User: The target is FeS cluster biogenesis domain-containing protein, and the binder is a 64-residue minibinder.
Target sequence: MQIHFDEGATEKIQPHLGDDKKLLLTFEDGVGPYSQHAMIHMQVQFSLNVVKASDPATDYDTEIDSNLGPILIKGYSQEDLNAHMNVHFNKTLNTLVLSGDGGDIDTNMGFIDFTEANGVRNNPAR
Starting binder sequence: GPPIRIELRVDSDGRYLLVFSRPISEEQVFEIRRERDELLRTTGLSIKEIAEVVLEKAKKKYEQ

Predicted structure:
């Protein structure tokens, strides 16, 4: 299972990465410290999260490959994912789009850097 | 605390979501998602119709 981030998505995400950080793909099911608890989407929803390497990731028991490095996921969320996936940045809507073998998975995937002070403050799910 | 209020919203991408006046528990989120998934699996309802049913059920359970 692998994700390819296109040039636009890479430009958005790469500045947030580092050796002391890890990248998570969060299925928005309300489980764990990075899921939203004040909003529930009626469609499948994911969020891409940057956290400190030392931050807890107990529910993120599966690793997938990407051109930006390893990504941790909740293993059971694989039922809503595909073997080959892409993340595209839609400049018109200013959104990240997660797509796979069967088409779009999440046309407005969240992105939250929990290592930034403003990121934590600006995340209403907390 | 104050009573929970629940609203149905449509985001800029046309996707439906329930918004709560304050965070709810993981158990409550999981329960609501399970109800949505059951409707998706067993009915031919549109996402909008499912959102409306789930909203009304959640209001009955949690706005009291």
């Amino acid at each position: 299972m692998q994700i390819h981030f296109d040039e636009g998505a890479t430009e958005k995400i790469q500045p947030h990465l580092g050796d002391d950080k890890k990248l998570l793909l969060t299925f928005e099911d309300g489980v764990g410290p990075y899921s939203q608890h004040a909003m529930i989407h009626m469609q499948v929803q994911f969020s891409l999260n940057v956290v400190k390497a030392s931050d807890p990731a107990t529910d993120y028991d599966t690793e997938i490959d990407s051109n930006l490095g390893p990504i941790l996921i909740k293993g059971y969320s694989q039922e809503d994912l595909n073997a080959h996936m892409n993340v595209h940045f839609n400049k018109t809507l200013n959104t990240l789009v997660l797509s796979g073998d069967g088409g779009d998975i999440d046309t407005n995937m969240g992105f939250i850097d929990f290592t930034e002070a403003n990121g934590v403050r600006n995340n209403p799910a907390r | 605390g104050p009573p929970i209020r629940i609203e149905l919203r449509v985001d800029s991408d046309g996707r439906y979501l329930l918004v709560f006046s304050r965070p709810i528990s993981e158990e409550q989120v999981f329960e609501i998602r399970r109800e949505r998934d059951e409707l998706l699996r067993t009915t031919g309802l549109s996402i909008k119709e499912i959102a409306e049913v789930v909203l009304e059920k959640a209001k009955k359970k949690y706005e009291q």
Structures and binding outcomes alike are computed here, not measured at the bench. Does R36I + L40K improve the binder's predicted affinity for the target?

Advisor: Yes, predicted affinity improves, and both changes carry forward into the running best. Both positions are on the binder's helix 1. R36 rests against the target's M42 and its side chain hydrogen-bonds to the backbone of H41; I36 keeps only the M42 contact. L40 has no steady partner, whereas K40's side chain hydrogen-bonds to the backbone of M42. The binder's R33 also picks up a bond to the backbone of H41. Probably a greasy residue suits M42 and a long polar one finds a partner that leucine cannot, but the changes come together, so neither can claim the credit.

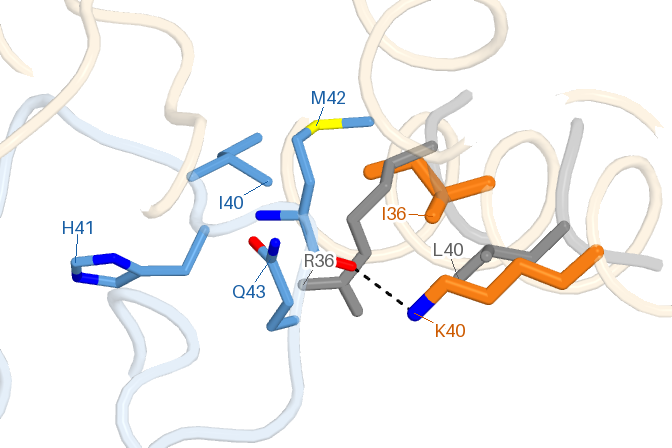
R36I + L40K with the old side chains in gray, the new ones in orange and the target's I40, H41, M42 and Q43 in blue. The close-ups each come from a single predicted structure, whose polar contacts are dashed; some don't hold up in repeat predictions, and the text doesn't count them.

User: Identify the impact of A51M on the binding strength of the running best.

Advisor: Predicted binding strength decreases sharply, so A51 stays. This alanine is on helix 2 of the binder, with its small side chain against the target's M42. With methionine there, the prediction no longer settles on a confident placement, so there are no new contacts to read. The likely problem is size: a much longer side chain has to fit where a methyl group sat.

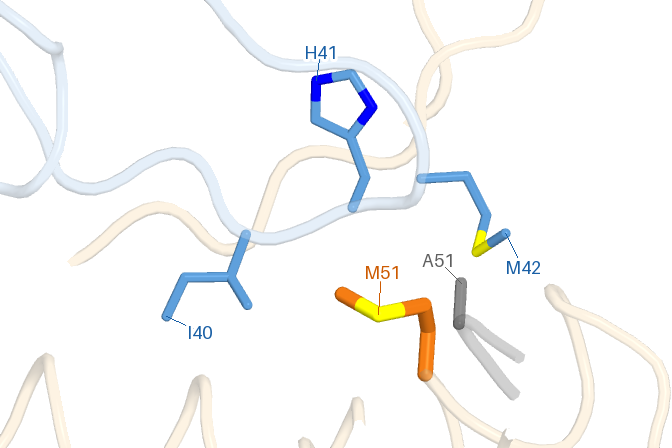
A51M, with the target's I40, H41 and M42.

User: Does D13P + L18M make a better or a worse binder?

Advisor: A much worse binder, by prediction, and the running best is unchanged. D13, in a loop, hydrogen-bonds to the target's N108 and touches it. L18, on strand 2, pairs backbone to backbone with the target's I40 and lies against M42. The mutant has no reliable pose. Proline cannot replace aspartate's charged, hydrogen-bonding side chain, which may be part of the cause, but the pair doesn't show how much L18M contributes.

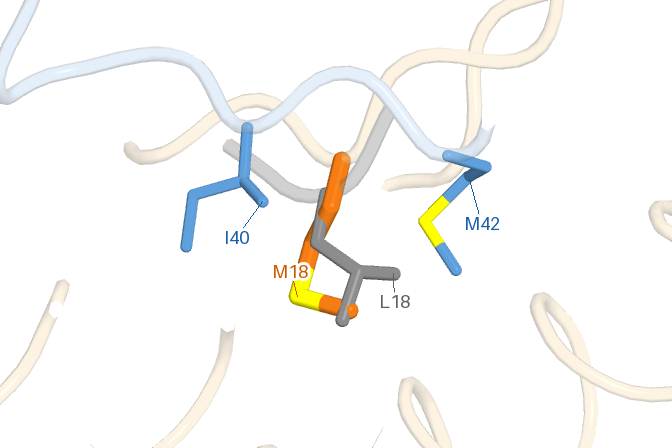
L18M, with the target's I40 and M42.

User: After R15H, does the binder hold the target more or less avidly?

Advisor: Far less avidly, it seems, so R15 is kept. In the running best this strand 2 arginine forms a salt bridge with the target's D106, hydrogen-bonds to T107 and lies against Q43 and Q45. H15 still touches Q43 and hydrogen-bonds to Q45, but the D106 and T107 links are gone. The binder's I47 also loses its contact with M42. The likeliest reason is charge: histidine is shorter than arginine and mostly neutral at ordinary pH, so it is a poor stand-in opposite an aspartate.

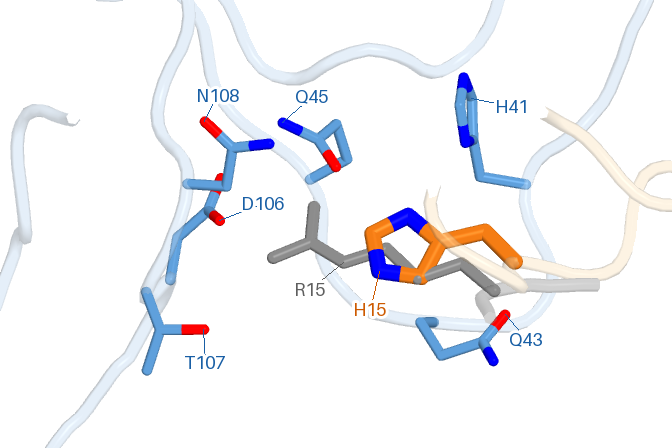
R15H, with the target's H41, Q43, Q45, D106, T107 and N108.

User: Relative to the running best, would L18F + V29L be expected to raise or lower binding?

Advisor: Lower it, most likely, and by a lot; neither change is kept. L18 is the strand residue paired with the target's I40 and resting on M42. V29, on helix 1, only grazes D29, V31 and I40. The mutant gives no dependable pose. Phenylalanine is bulkier than leucine, which may be too much beside M42, but this mutant alone cannot say which change does the harm.

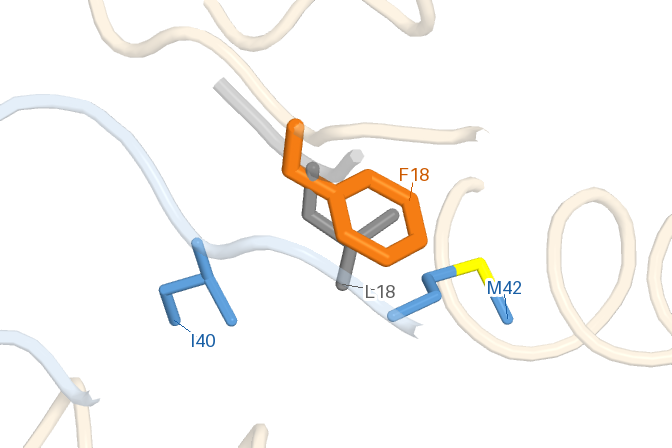
L18F, with the target's I40 and M42.

User: Does L18Y + P23S improve the predicted affinity?

Advisor: No, predicted affinity drops steeply, and the running best stands. L18 has the same role as before, while P23, in a loop, sits against the target's H37 and A38. With both replaced, the complex is not placed with any confidence. Tyrosine brings both bulk and a polar hydroxyl to a spot where leucine meets M42, a plausible source of trouble. Serine is also smaller and more polar than proline, so the blame stays shared.

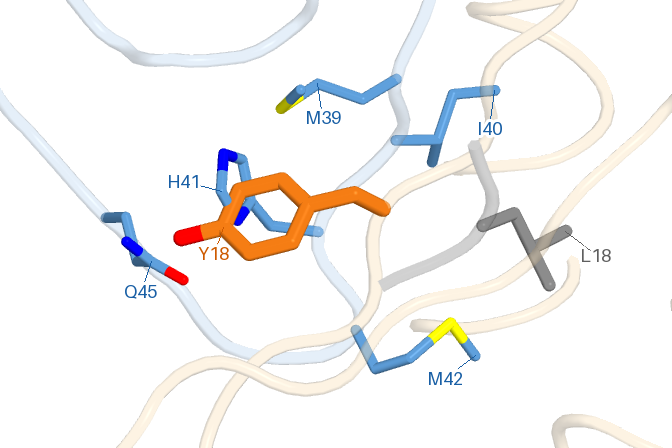
L18Y laid onto the earlier design's pose, with the target's M39, I40, H41, M42 and Q45.

User: What is the impact of A51L on binding strength?

Advisor: Predicted binding strength falls heavily, and A51 remains. The alanine's contact is again the target's M42, and again the mutant yields no trustworthy pose. Leucine is as greasy as one could ask for next to a methionine, so polarity is not the issue; extra size is the likelier one, in line with A51M.

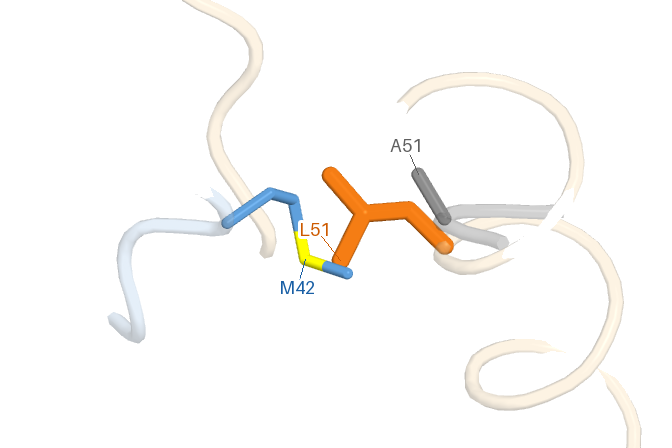
A51L laid onto the earlier design's pose, with the target's M42.

User: Does R15F + I24R turn the running best into a better or a worse binder?

Advisor: A far worse one, according to the prediction, so both original residues stay. R15 provides the salt bridge to the target's D106, the hydrogen bond to T107 and contact with Q43 and Q45. I24, in a loop, merely brushes I40. The mutant's pose is not reliable. Phenylalanine has no charge to offer D106, which probably matters, though I24R also puts a charge where a greasy residue was, and its share is unknown.

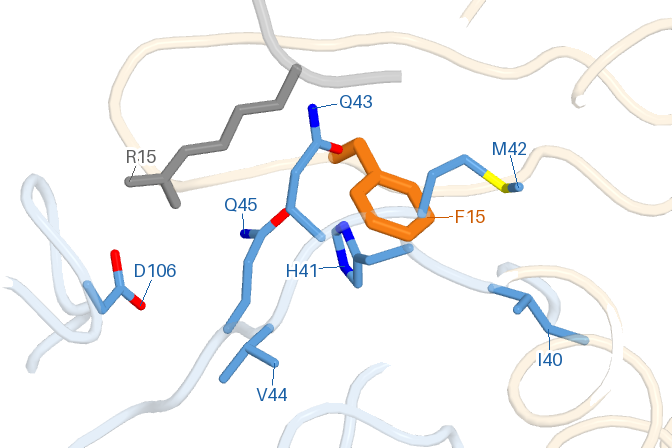
R15F laid onto the earlier design's pose, with the target's I40, H41, M42, Q43, V44, Q45 and D106.

User: With L17N + A51H, does the binder hold on more or less avidly?

Advisor: Much less avidly, it seems, and the running best is unaltered. L17, on strand 2, lies against the target's M39 and H41; A51 sits on M42. No confident arrangement survives the two changes. Histidine is much larger than alanine, so A51H may well be harmful, as the other enlargements there are. Asparagine also gives up leucine's greasy surface facing M39, but its own effect is not isolated.

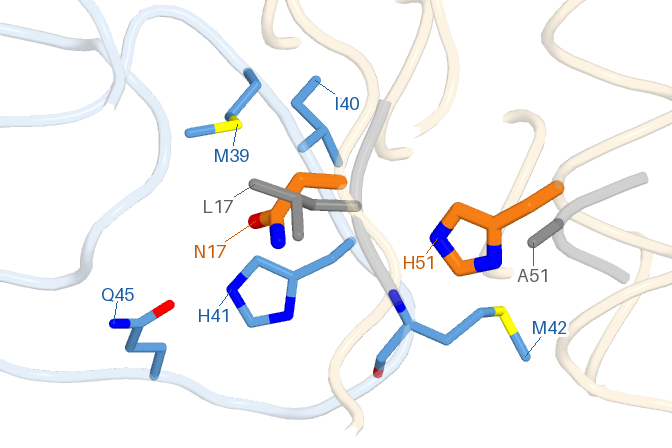
L17N + A51H, with the target's M39, I40, H41, M42 and Q45.

User: Would D11H + R15E be expected to raise or lower binding relative to the running best?

Advisor: Lower it, most likely, and severely; nothing is carried forward. D11, on strand 1, has no steady contact with the target, whereas R15 makes the salt bridge to D106. The mutant has no well-defined pose. Glutamate reverses the charge at 15 and would face D106 with a like charge, the probable main fault, although D11H cannot be fully cleared.

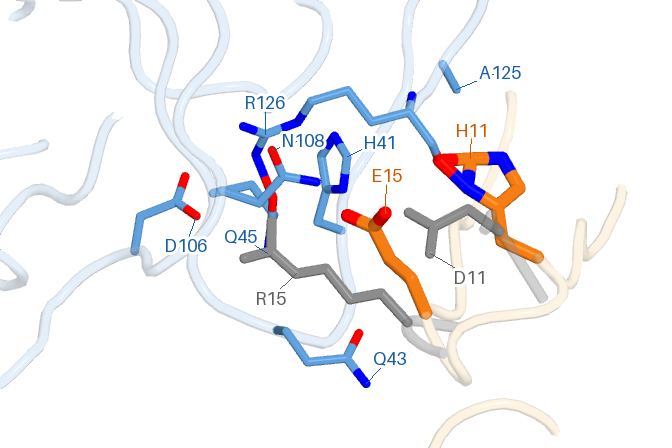
R15E + D11H, with the target's H41, Q43, Q45, D106, N108, A125 and R126.

User: Does V29L, on its own this time, improve affinity?

Advisor: No, predicted affinity holds steady, and with no gain the running best keeps V29. The helix 1 valine only skims the target's D29, V31 and I40. L29 rests more firmly on G30, H37 and I40, and the binder's I24 regains a backbone-to-backbone hydrogen bond with H37. Those extra contacts bring no predicted benefit, and they don't show why. The result does shift suspicion for the failure of L18F + V29L towards L18F.

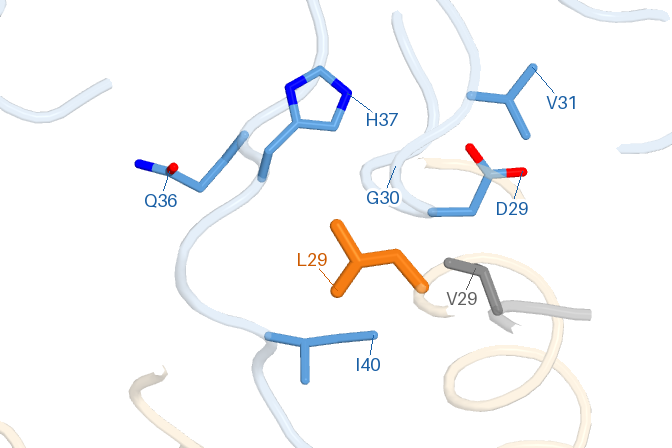
V29L, with the target's D29, G30, V31, Q36, H37 and I40.

User: Identify the impact of I47F on binding strength.

Advisor: Predicted binding strength increases, and F47 joins the running best. Position 47 is on helix 2, where isoleucine touches the target's M42. Phenylalanine keeps that contact and adds Q43. A larger, aromatic side chain probably covers more of this surface, so extra size that fails at A51 is welcome here on the same helix.

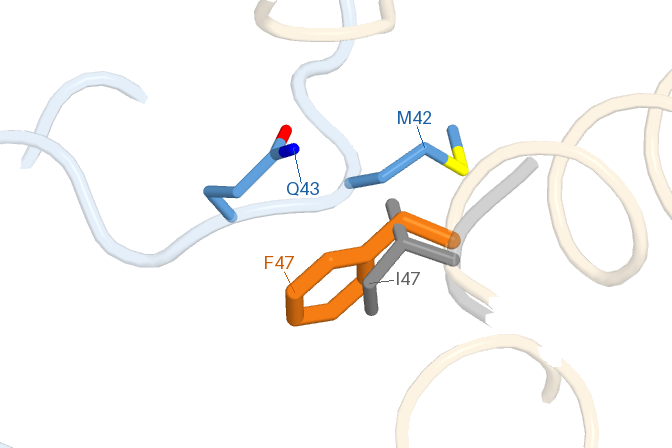
I47F, with the target's M42 and Q43.

User: Does V29T make a better or a worse binder?

Advisor: A worse one, by prediction, so V29 stays. In the current running best, V29 rests on the target's V31; T29 touches G30 and I40 instead. Elsewhere the binder's P23 gains contact with H37, and E26 gains a hydrogen bond to the backbone of G32. The contacts therefore don't explain the loss. Threonine is close to valine in size but carries a hydroxyl, so added polarity at a greasy spot is a reasonable guess.

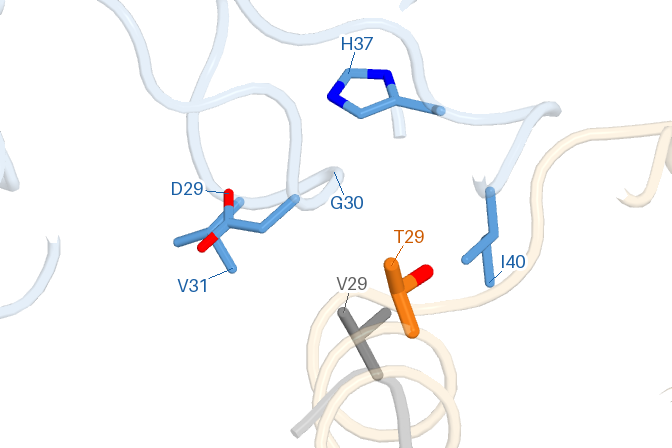
V29T, with the target's D29, G30, V31, H37 and I40.

User: After E26D, is binding more or less avid?

Advisor: Less avid, it seems, and E26 is retained. This helix 1 glutamate lies against the target's V31, with its negative charge near that of D59. D26 still touches V31 and no longer crowds D59, which might sound like an improvement. The contacts leave the drop unexplained; aspartate's shorter side chain is the one obvious suspect.

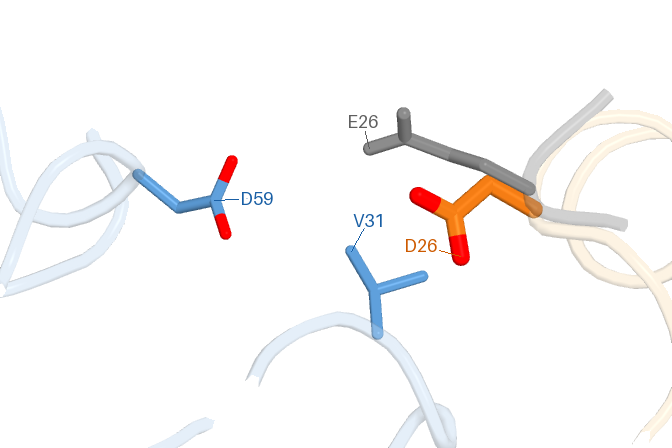
E26D, with the target's V31 and D59.

User: Would E26F be expected to raise or lower binding?

Advisor: Lower it, most likely, by a wide margin; E26 stays again. Phenylalanine removes the like charge near D59 and might seem a fair match for the target's V31, yet the prediction finds no firm pose. With no contacts to compare, the cause is open, though swapping a charged side chain for a bulky aromatic one is a drastic change.

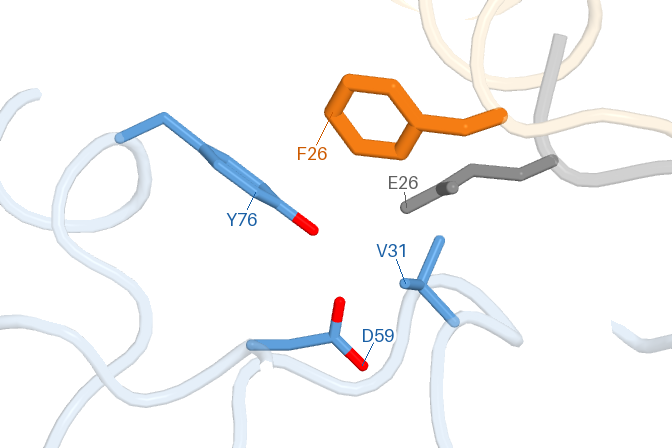
E26F, with the target's V31, D59 and Y76.

User: Does F30K improve the predicted affinity?

Advisor: Yes, predicted affinity improves, and K30 enters the running best. F30, on helix 1, touches the target's V31 and Y76; K30 keeps only V31. Around it, the binder's D13 trades a hydrogen bond to N108 for one to T107, R15 swaps its bond to T107 for one to Q45, and P23 meets H37. This reshuffling doesn't clearly account for the gain. Lysine's positive charge may help, since E28 and D29 lie just before V31 in the target's chain.

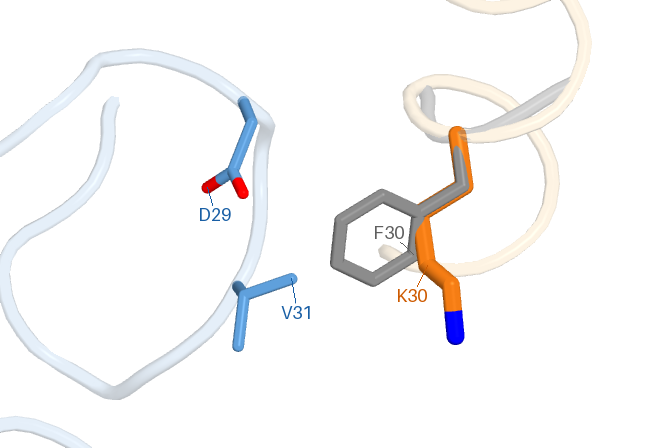
F30K, with the old binder laid onto the new pose and the target's D29 and V31.

User: With K30 in place, what does E26D do to binding strength?

Advisor: Predicted binding strength drops sharply, so E26 is kept. E26 now touches the target's G30 and V31; D26 holds only V31 and brings its charge close to D59. The binder's D13 loses its bond to T107, and P23 leaves A125 and R126, while R15 and Y16 gain some contact with Q45, M42 and Q43. The shorter acid probably reaches less of the target, consistent with the earlier E26D result.

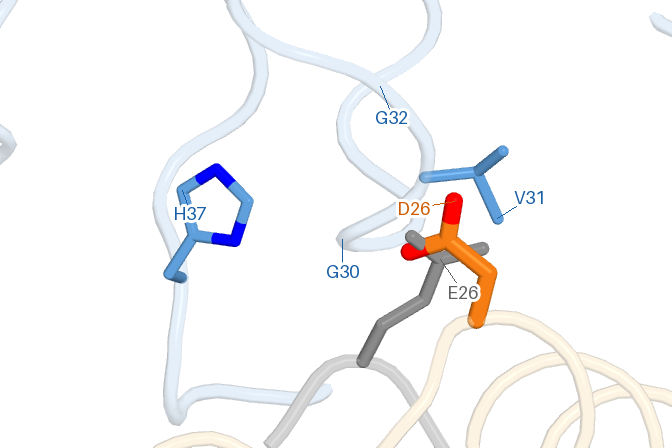
E26D in the F30K background, with the target's G30, V31, G32 and H37.

User: Which design is the overall best, and how does it compare with the start?

Advisor: The best is the running best after F30K, carrying R36I, L40K, I47F and F30K. It is predicted to bind far better than the starting design.
Final binder sequence: GPPIRIELRVDSDGRYLLVFSRPISEEQVKEIRREIDELKRTTGLSFKEIAEVVLEKAKKKYEQ

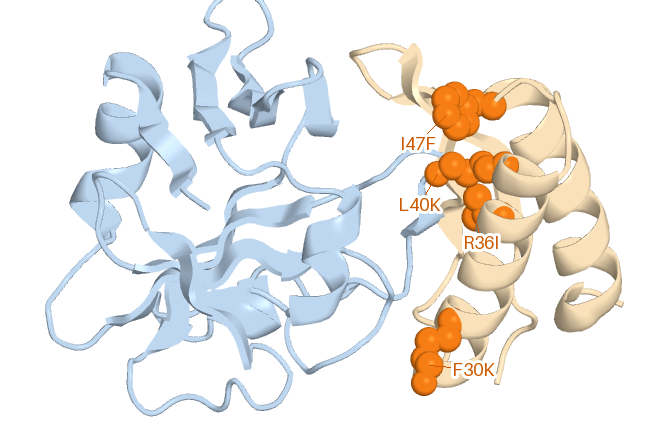
The whole final complex, with the target in pale blue, the binder in pale orange and the side chains that differ from the start as orange spheres.

User: So what does this target want from a binder?

Advisor: The predictions favor a binder strand laid along the target's 38–42 stretch, with Y16, L18 and F20 pairing backbone to backbone with M42, I40 and A38. L18 is best left as leucine: methionine, phenylalanine and tyrosine all fail there, though always alongside a second change.

Position 15 wants arginine, whose positive charge answers D106. Histidine alone fails, as do phenylalanine and glutamate in pairs.

Around M42, size must be matched place by place. Position 51 wants a small alanine, since methionine and leucine each fail alone. Position 47 prefers phenylalanine to isoleucine. Isoleucine at 36 and lysine at 40 are favored as a pair, their separate shares unknown.

On helix 1, position 29 wants a greasy side chain: valine and leucine are comparable, threonine worse. Position 26 wants glutamate, not the shorter aspartate or the bulky phenylalanine. Position 30 favors lysine over phenylalanine.

What to avoid, then, is losing or reversing the charge at 15, bulk at 51 and polarity at 29. D11H, D13P, L17N, P23S and I24R appear only in failed pairs, so their own effects remain unsettled.